The target was a DUF3310 domain-containing protein from Sutterellaceae.

Target sequence: MTTDNVNHPQHYENHKIVLEPIGIIEGLPFSIANVIKYITRAHDKGSPLEDYRKAKWYYNRANRAFSHERLNSLLAPLAILRFSDNGTLRDFGRQIFNGREPWMAWTLIGNDLNRFIYALLDEHDMVPEELKEG

Starting nanobody, numbered sequentially along the chain: QVQLVESGGGLVQPGGSLRLSCAASGINLIVSVVGWYRQAPGKQRELVARSGVLGTTYYADSVKGRFTISRDNDKSTVYLQMNSLKPEDTAVYYCNIREYSSDPYDKTDSWGQGTQVTVSS

In silico complex, binder last:
């Protein structure tokens, strides 16, 4: 039964469509794709502060390159990430597809990048030297 | 309005366990560094445990292996599990939450009222 203008599959969960997240990300402009890449890396391994700083650099580049209207069209496909097996990508998709225009969600992501960077800097200065991993 | 309500303190024998809770309202824990501090009579307040925004933890040497900080961001609650308690752990324990803003000059520290932990035979 199709009760809206878009024939959304009501049985999406019963017919498991597995979309490769990398395929959707590869279709994005380089700057936007790298924001997602470095946020994802920050949660997995290595240098979370460095990765968040890189994500912020690419975030700023995307904001210089694209209008809000263009961001809406570029970010809309990321809603599919809500179904990703990767928790970080799933949370990212949920932020984009939460009832607001994608450019507004993108602004909130940028604010979160700043908040994480500032918190990580504080945490670094607060950790005793013997516990730091250099 | 930001409110932090601590609970779970009390009197316990050496070797015992307590679990402290800090229920936070009006705070976004996802973008917060959370911690537990303690202050014994006549002493300065000292950091006991901290949990960073990505889950990295820090513990004071005196409590490593015995205490565990955790948080539930969805319930806006911070926990401190205290095992193998010793008389020197006796103190008032304070919950601290530092919420970060996108402006580096606008971060907010919130403190609870404290909960007494007493370890004696």
């Amino acid at each position: 039964m199709t009760t809206d203008n878009v024939n959304h599959p009501q049985h999406y969960e019963n017919h498991k469509i597995v979309l490769e997240p990398i395929g959707i990300i590869e279709g994005l402009p380089f700057s936007i794709a790298n924001v997602i890449k470095y946020i994802t890396r920050a949660h997995d391994k290595g240098s979370p502060l460095e990765d968040y700083r890189k994500a912020k650099w690419y975030y700023n580049r995307a904001n210089r390159a694209f209008s809000h209207e263009r961001l809406n069209s570029l970010l809309a496909p990321l809603a599919i990430l809500r179904f990703s097996d990767n928790g970080t990508l799933r949370d990212f998709g949920r932020q984009i597809f939460n009832g607001r225009e994608p450019w507004m969600a993108w602004t909130l992501i940028g604010n979160d990048l700043n908040r994480f960077i500032y918190a990580l800097l504080d945490e670094h200065d607060m950790v005793p030297e013997e516990l730091k991993e250099g | 309005q930001v409110q932090l309500v601590e609970s779970g303190g009390g009197l316990v024998q050496p070797g015992g366990s307590l679990r402290l809770s800090c229920a936070a309202s009006g705070i976004n824990l996802i973008v917060s560094v959370v911690g537990w501090y303690r202050q014994a009579p006549g002493k300065q307040r000292e950091l006991v445990a901290r949990s960073g925004v990505l889950g990295t933890t820090y513990y004071a040497d005196s409590v490593k292996g015995r205490f565990t900080i955790s948080r539930d961001n969805d319930k806006s609650t911070v926990y401190l599990q205290m095992n193998s308690l010793k008389p020197e752990d006796t103190a008032v324990y304070y919950c601290n939450i530092r919420e970060y803003s996108s402006d580096p000059y606008d971060k907010t520290d919130s403190w609870g009222q404290g909960t007494q932990v007493t370890v004696s035979s």

All structures and binding outcomes described here came from computation, and none was measured in an experiment.

## Trial 1: positions 100 and 102

The first trial changed Y to N at position 100 and S to T at position 102, both in the binder's CDR3. The starting design could not be placed reliably on the target, so neither original residue had known contacts. Predicted binding was reduced. The variant's placement was also uncertain, leaving no structural explanation, and the starting design remained the current lead.

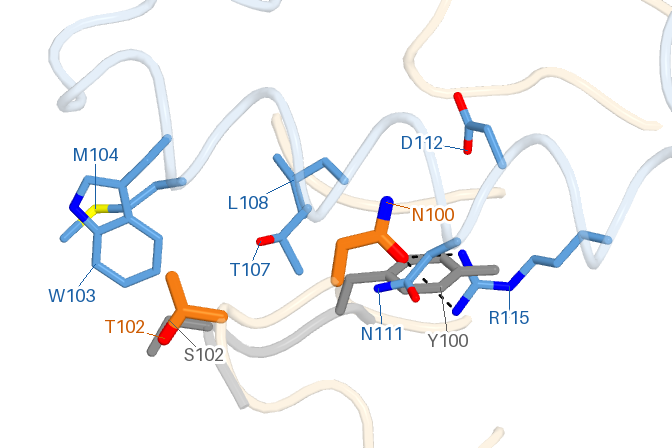
Y to N at position 100 and S to T at position 102 near target L108, N111, D112 and R115, with the old binder laid onto the new pose (old side chains gray, new ones orange, target residues blue). The close-ups each come from a single predicted structure, whose polar contacts are dashed; some don't hold up in repeat predictions, and the text doesn't count them.

## Trial 2: positions 58 and 100

Y to D at position 58, in CDR2, was paired with Y to F at position 100. Neither tyrosine had an established partner on the target. The pair was computed to be unfavorable and was dropped. With the binding mode still unresolved, the loss could not be traced to the added charge or the missing hydroxyl.

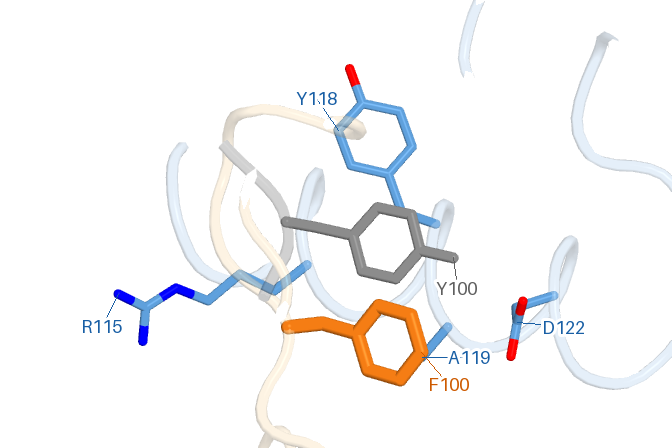
Y to F at position 100, with target R115, Y118, A119 and D122.

## Trial 3: position 54

A single CDR2 mutation, L to N at position 54, replaced a hydrophobic residue whose contacts were unknown. Computed binding went down. The polar variant again lacked a dependable pose that might explain the result, and leucine was retained.

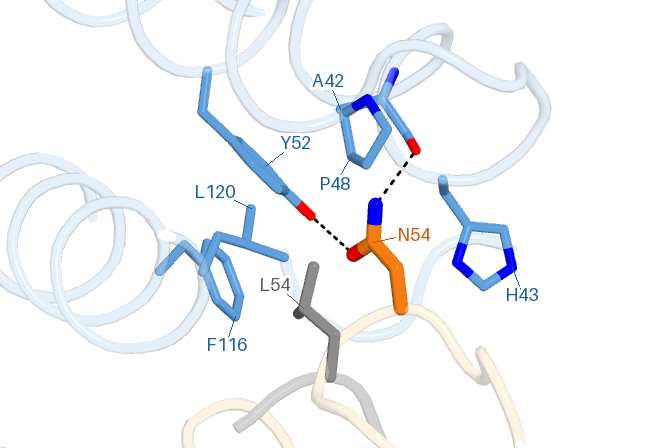
L to N at position 54, with target H43, P48, F116 and L120.

## Trial 4: position 28

In CDR1, N to R at position 28 put a long, positive side chain in place of an asparagine with no assigned contacts. Predicted binding was greatly improved, and the variant became the current lead.

The nanobody now adopted a well-defined pose. Its R28 formed salt bridges with target D91 and D112 and rested against target L108, although it also approached the like charge of target R115. Arginine can spread its charge and hydrogen bonds over neighboring carboxylates, and this probably anchored CDR1 on the acidic patch.

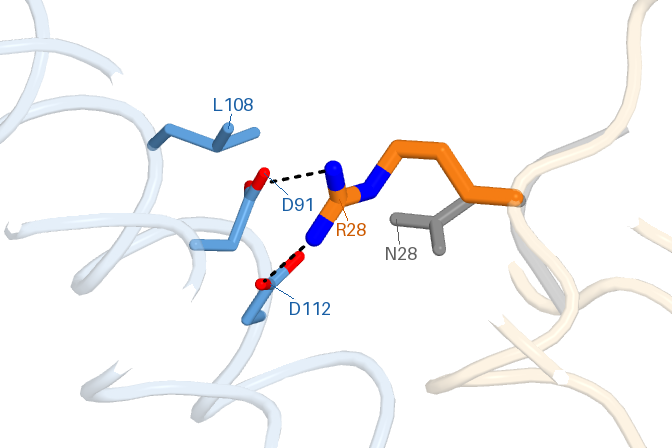
N to R at position 28 near target D91, L108 and D112, with the old binder laid onto the new pose.

## Trial 5: position 30

The next mutation, I to R at position 30, replaced a CDR1 residue that lay against target G87. Computed binding went down, and the current lead was kept.

The new arginine still touched G87 and formed a salt bridge with target D91, but it sat near the positive target R90. Elsewhere, binder S102 gained contact with target R115, while binder R28 left target L108, framework D74 lost its salt bridge to target R94, and binder D103 lost its hydrogen bond to target Y118. In this background, those losses and the repulsion may have outweighed the new ion pair.

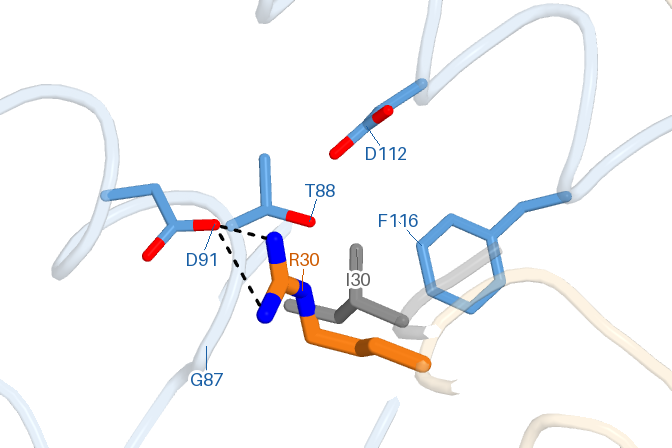
I to R at position 30, with target G87, T88 and D91.

## Trial 6: positions 54 and 56

This trial combined L to A at position 54 with T to E at position 56, both in CDR2. The leucine had contacted target H43, P48 and L120, whereas the threonine had no consistent partner. Together they were computed to be favorable, and both were carried forward.

The alanine retained contact with P48, and the glutamate hydrogen-bonded to target H124 despite the nearby negative charge of target E123. The contact between binder R28 and target L108 was lost, as was the salt bridge from binder D74 to target R94. A smaller residue at 54 may have let the loop settle while E56 added a polar link, but their contributions were not separated.

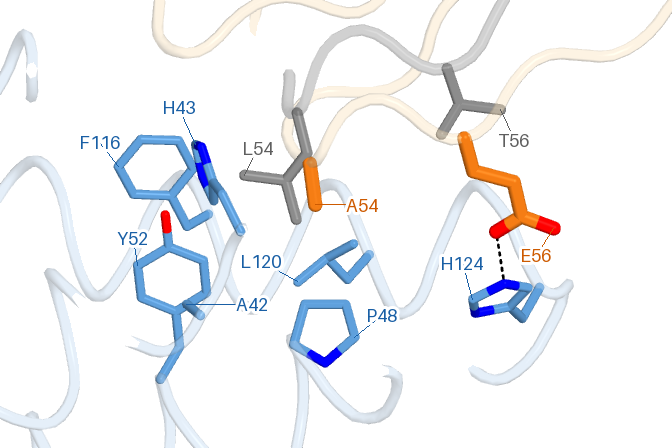
L to A at position 54 and T to E at position 56, with target H43, P48, L120 and H124.

## Trial 7: positions 52, 98 and 102

Three mutations entered together: G to T at position 52, R to G at position 98 and S to A at position 102. Binder G52 had only grazed target E123, R98 had formed a salt bridge with target D122, and S102 had touched target N114. Predicted binding was sharply reduced, and the set was discarded.

No reliable pose remained. Removal of the salt bridge was a plausible cause, although crowding at 52 or the loss of the serine hydroxyl could also have contributed.

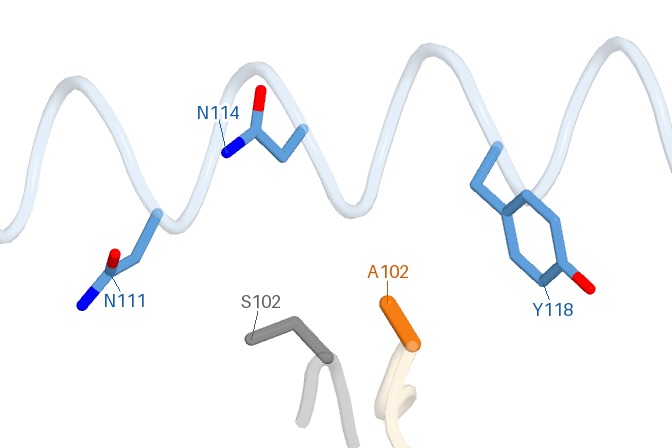
S to A at position 102, with target N111, N114 and Y118.

## Trial 8: positions 31 and 100

V to I at position 31 accompanied Y to E at position 100. The valine had nestled against target D112, R115 and F116. The tyrosine had lain along target Y118, A119 and D122, with a hydrogen bond to D122 and a backbone hydrogen bond to R115. Computed binding fell steeply, so the current lead stood.

The variant could not be placed with confidence. Glutamate removed a broad aromatic surface and would have brought negative charge toward D122, while isoleucine may have been too large for its site.

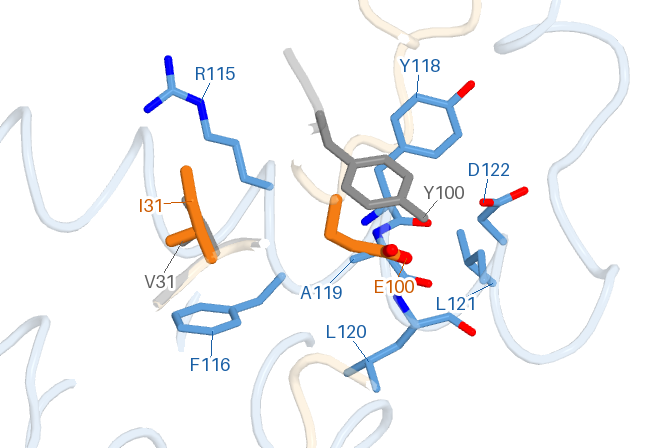
Y to E at position 100 and V to I at position 31 near target R115, F116, Y118, A119 and D122, with the variant laid onto the earlier design's pose.

## Trial 9: positions 28 and 100

Here R to D at position 28 was combined with Y to F at position 100. The arginine had bridged target D91 and D112, and the tyrosine had both touched and hydrogen-bonded to target D122. The combination was computed to be strongly unfavorable and was not kept.

The pose became uncertain again. An aspartate facing an acidic patch was the likelier cause, given the effect of arginine alone in trial 4, though a cost from phenylalanine could not be excluded.

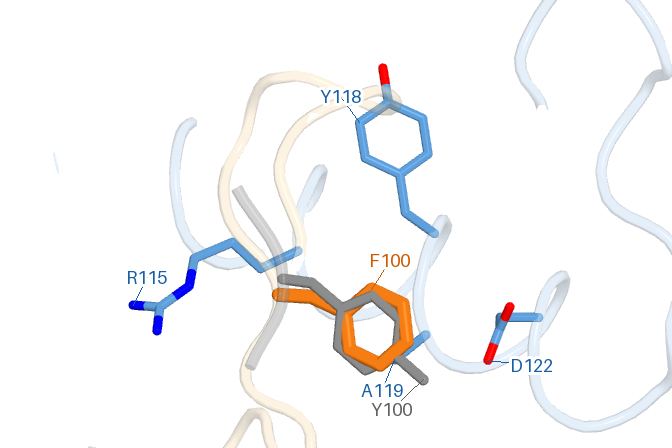
Y to F at position 100, with target R115, Y118, A119 and D122.

## Trial 10: positions 53, 102 and 107

The mutations were V to K at position 53, S to T at position 102 and K to R at position 107. Binder V53 had sat against target F116, A119 and L120, with a backbone hydrogen bond to E123. Binder S102 had touched target N114, and K107 had formed a salt bridge with target D122. Computed binding went down markedly, and none of the three was retained.

No defined binding mode survived. Forcing a charged lysine onto a hydrophobic patch seemed more disruptive than the two conservative substitutions, but this was not tested separately.

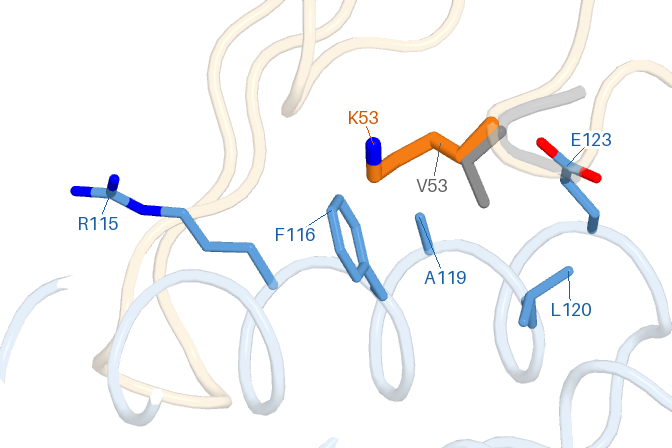
V to K at position 53, with target F116, A119, L120 and E123.

## Trial 11: positions 28 and 31

Within CDR1, R to K at position 28 was paired with V to T at position 31. The arginine had engaged target D91 and D112 near R115, and the valine had contacted target D112, R115 and F116. Predicted binding was essentially unchanged, and the current lead stayed in place.

Lysine kept the salt bridge to D112 but gave up D91, and it avoided the close approach to R115. Threonine, similar in shape to valine, preserved the same contacts, and binder P104 gained contact with target E133. Retaining positive charge at 28 and compact size at 31 apparently sufficed.

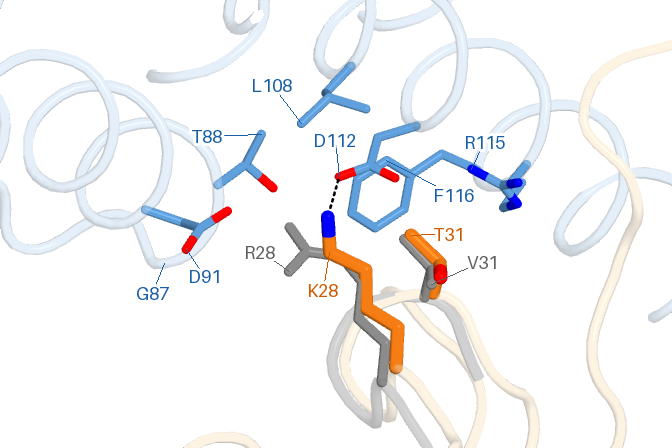
V to T at position 31 and R to K at position 28, with target D91, D112, R115 and F116.

## Trial 12: positions 30, 31 and 107

This trial combined I to R at position 30, V to T at position 31 and K to Y at position 107. The isoleucine had touched target G87, the valine had contacted target D112, R115 and F116, and the lysine had paired with target D122. Computed binding went up, and all three mutations passed into the current lead.

Binder R30 lay against target G87 and T88 and formed a salt bridge with D91, still close to R90. Binder T31 kept the valine's contacts. Binder Y107 made no steady contact, but binder Y105 now hydrogen-bonded to target D122. Binder R28 no longer crowded target R115, although binder D74 approached the like charge of target D91.

Because the same arginine at 30 had been unfavorable alone in trial 5, its value may have depended on the accompanying mutations or the altered CDR2. No single mutation could be credited.

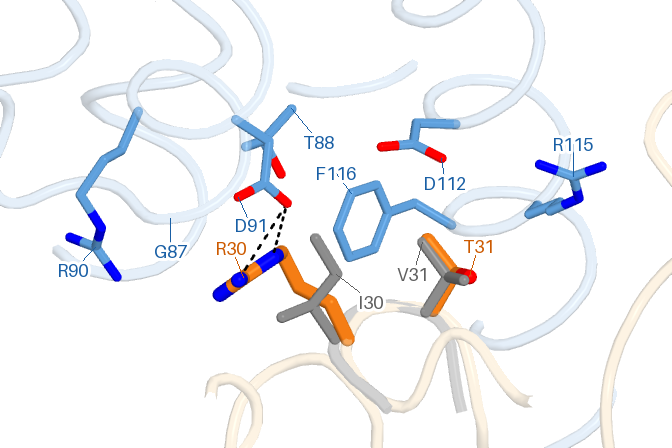
I to R at position 30 and V to T at position 31, with target G87, T88, R90, D91, D112 and F116.

## Trial 13: position 105

Y to F at position 105 removed the hydroxyl from a CDR3 tyrosine that had hydrogen-bonded to target D122 and contacted target Y118, V127, L131 and K132. Predicted binding was reduced, and tyrosine was retained.

Phenylalanine touched only Y118, and binder D103 also lost its hydrogen bond to that residue. The hydroxyl probably held the ring in position for its wider contacts and helped organize the loop.

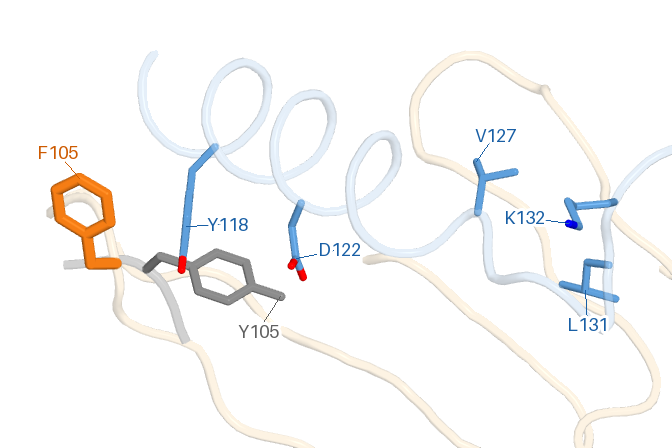
Y to F at position 105, with target Y118, D122, V127, L131 and K132.

## Trial 14: positions 31 and 100

T to Q at position 31 was introduced with Y to V at position 100. The threonine had fitted against target D112, R115 and F116, while the tyrosine had spanned target R115, Y118, A119 and D122, hydrogen-bonding to R115 and D122. The pair was computed to be highly unfavorable and was set aside.

The variant had no trustworthy pose. Glutamine may have overfilled a small site, and valine could hardly have covered the surface reached by an aromatic ring. Either could have accounted for the loss.

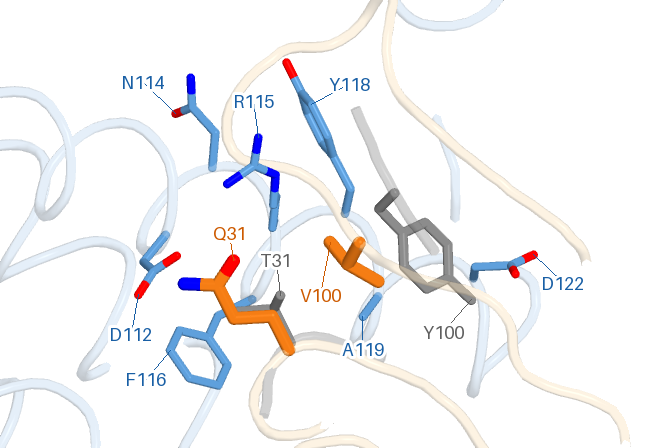
Y to V at position 100 and T to Q at position 31 near target D112, R115, F116, Y118, A119 and D122, with the variant laid onto the earlier design's pose.

## Trial 15: position 100

Y to W at position 100 enlarged the ring that lay along target R115, Y118, A119 and D122 and removed the hydroxyl available to D122. Predicted binding stayed about the same, so the current lead kept its tyrosine.

Tryptophan covered the same residues and preserved the backbone hydrogen bond to R115, and binder S102 gained contact with that arginine. Hydrogen bonds to target D122 from binder positions 100 and 105 were lost, along with the links from binder D103 to target Y118 and from binder Y105 to target K132. The larger aromatic surface may have offset these losses.

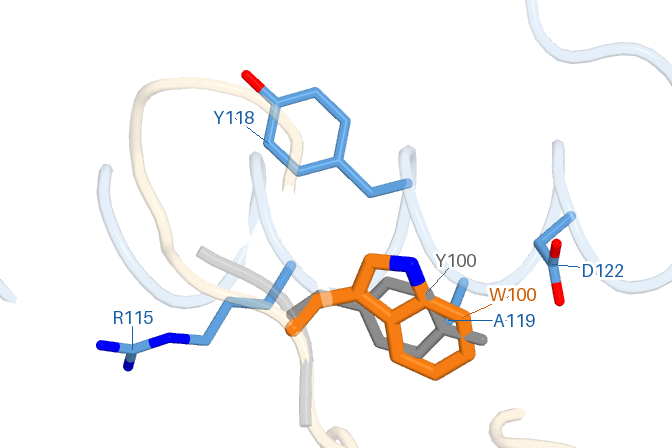
Y to W at position 100, with target R115, Y118, A119 and D122.

## The resulting design and the target's preferences

The best design overall came from trial 12. It carried R28, R30, T31, A54, E56 and Y107 in place of the starting residues, had a confidently modelled interface, and showed far better predicted binding than the starting nanobody.

Final sequence: QVQLVESGGGLVQPGGSLRLSCAASGIRLRTSVVGWYRQAPGKQRELVARSGVAGETYYADSVKGRFTISRDNDKSTVYLQMNSLKPEDTAVYYCNIREYSSDPYDYTDSWGQGTQVTVSS

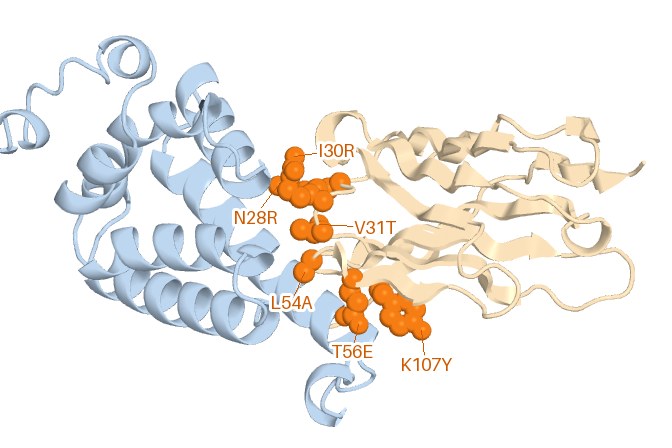
The whole final complex, with the target in pale blue, the binder in pale orange and side chains that differ from the start as orange spheres.

On this largely helical surface, the predictions most clearly favored a positive residue at binder position 28, facing target D91 and D112. Arginine produced the large gain, and lysine appeared to be tolerated. Arginine at 30 also reached D91, but it lay near target R90 and was favorable only in combination. The predictions further favored compact valine or threonine at 31, hydrophobic valine at 53 against target F116, A119 and L120, and alanine at 54 together with a glutamate at 56 that reached target H124.

In CDR3, the favored arrangement centered on target Y118 and D122. It comprised R98 for a salt bridge, tyrosine or tryptophan at 100 for broad contact, and Y105 with its hydroxyl intact, while lysine at 107 appeared dispensable. The predictions argued directly against phenylalanine at 105. They also suggested avoiding negative charge at 28, longer side chains at 31, lysine at 53, loss of R98 and non-aromatic residues at 100, although each of these was tested only alongside other mutations.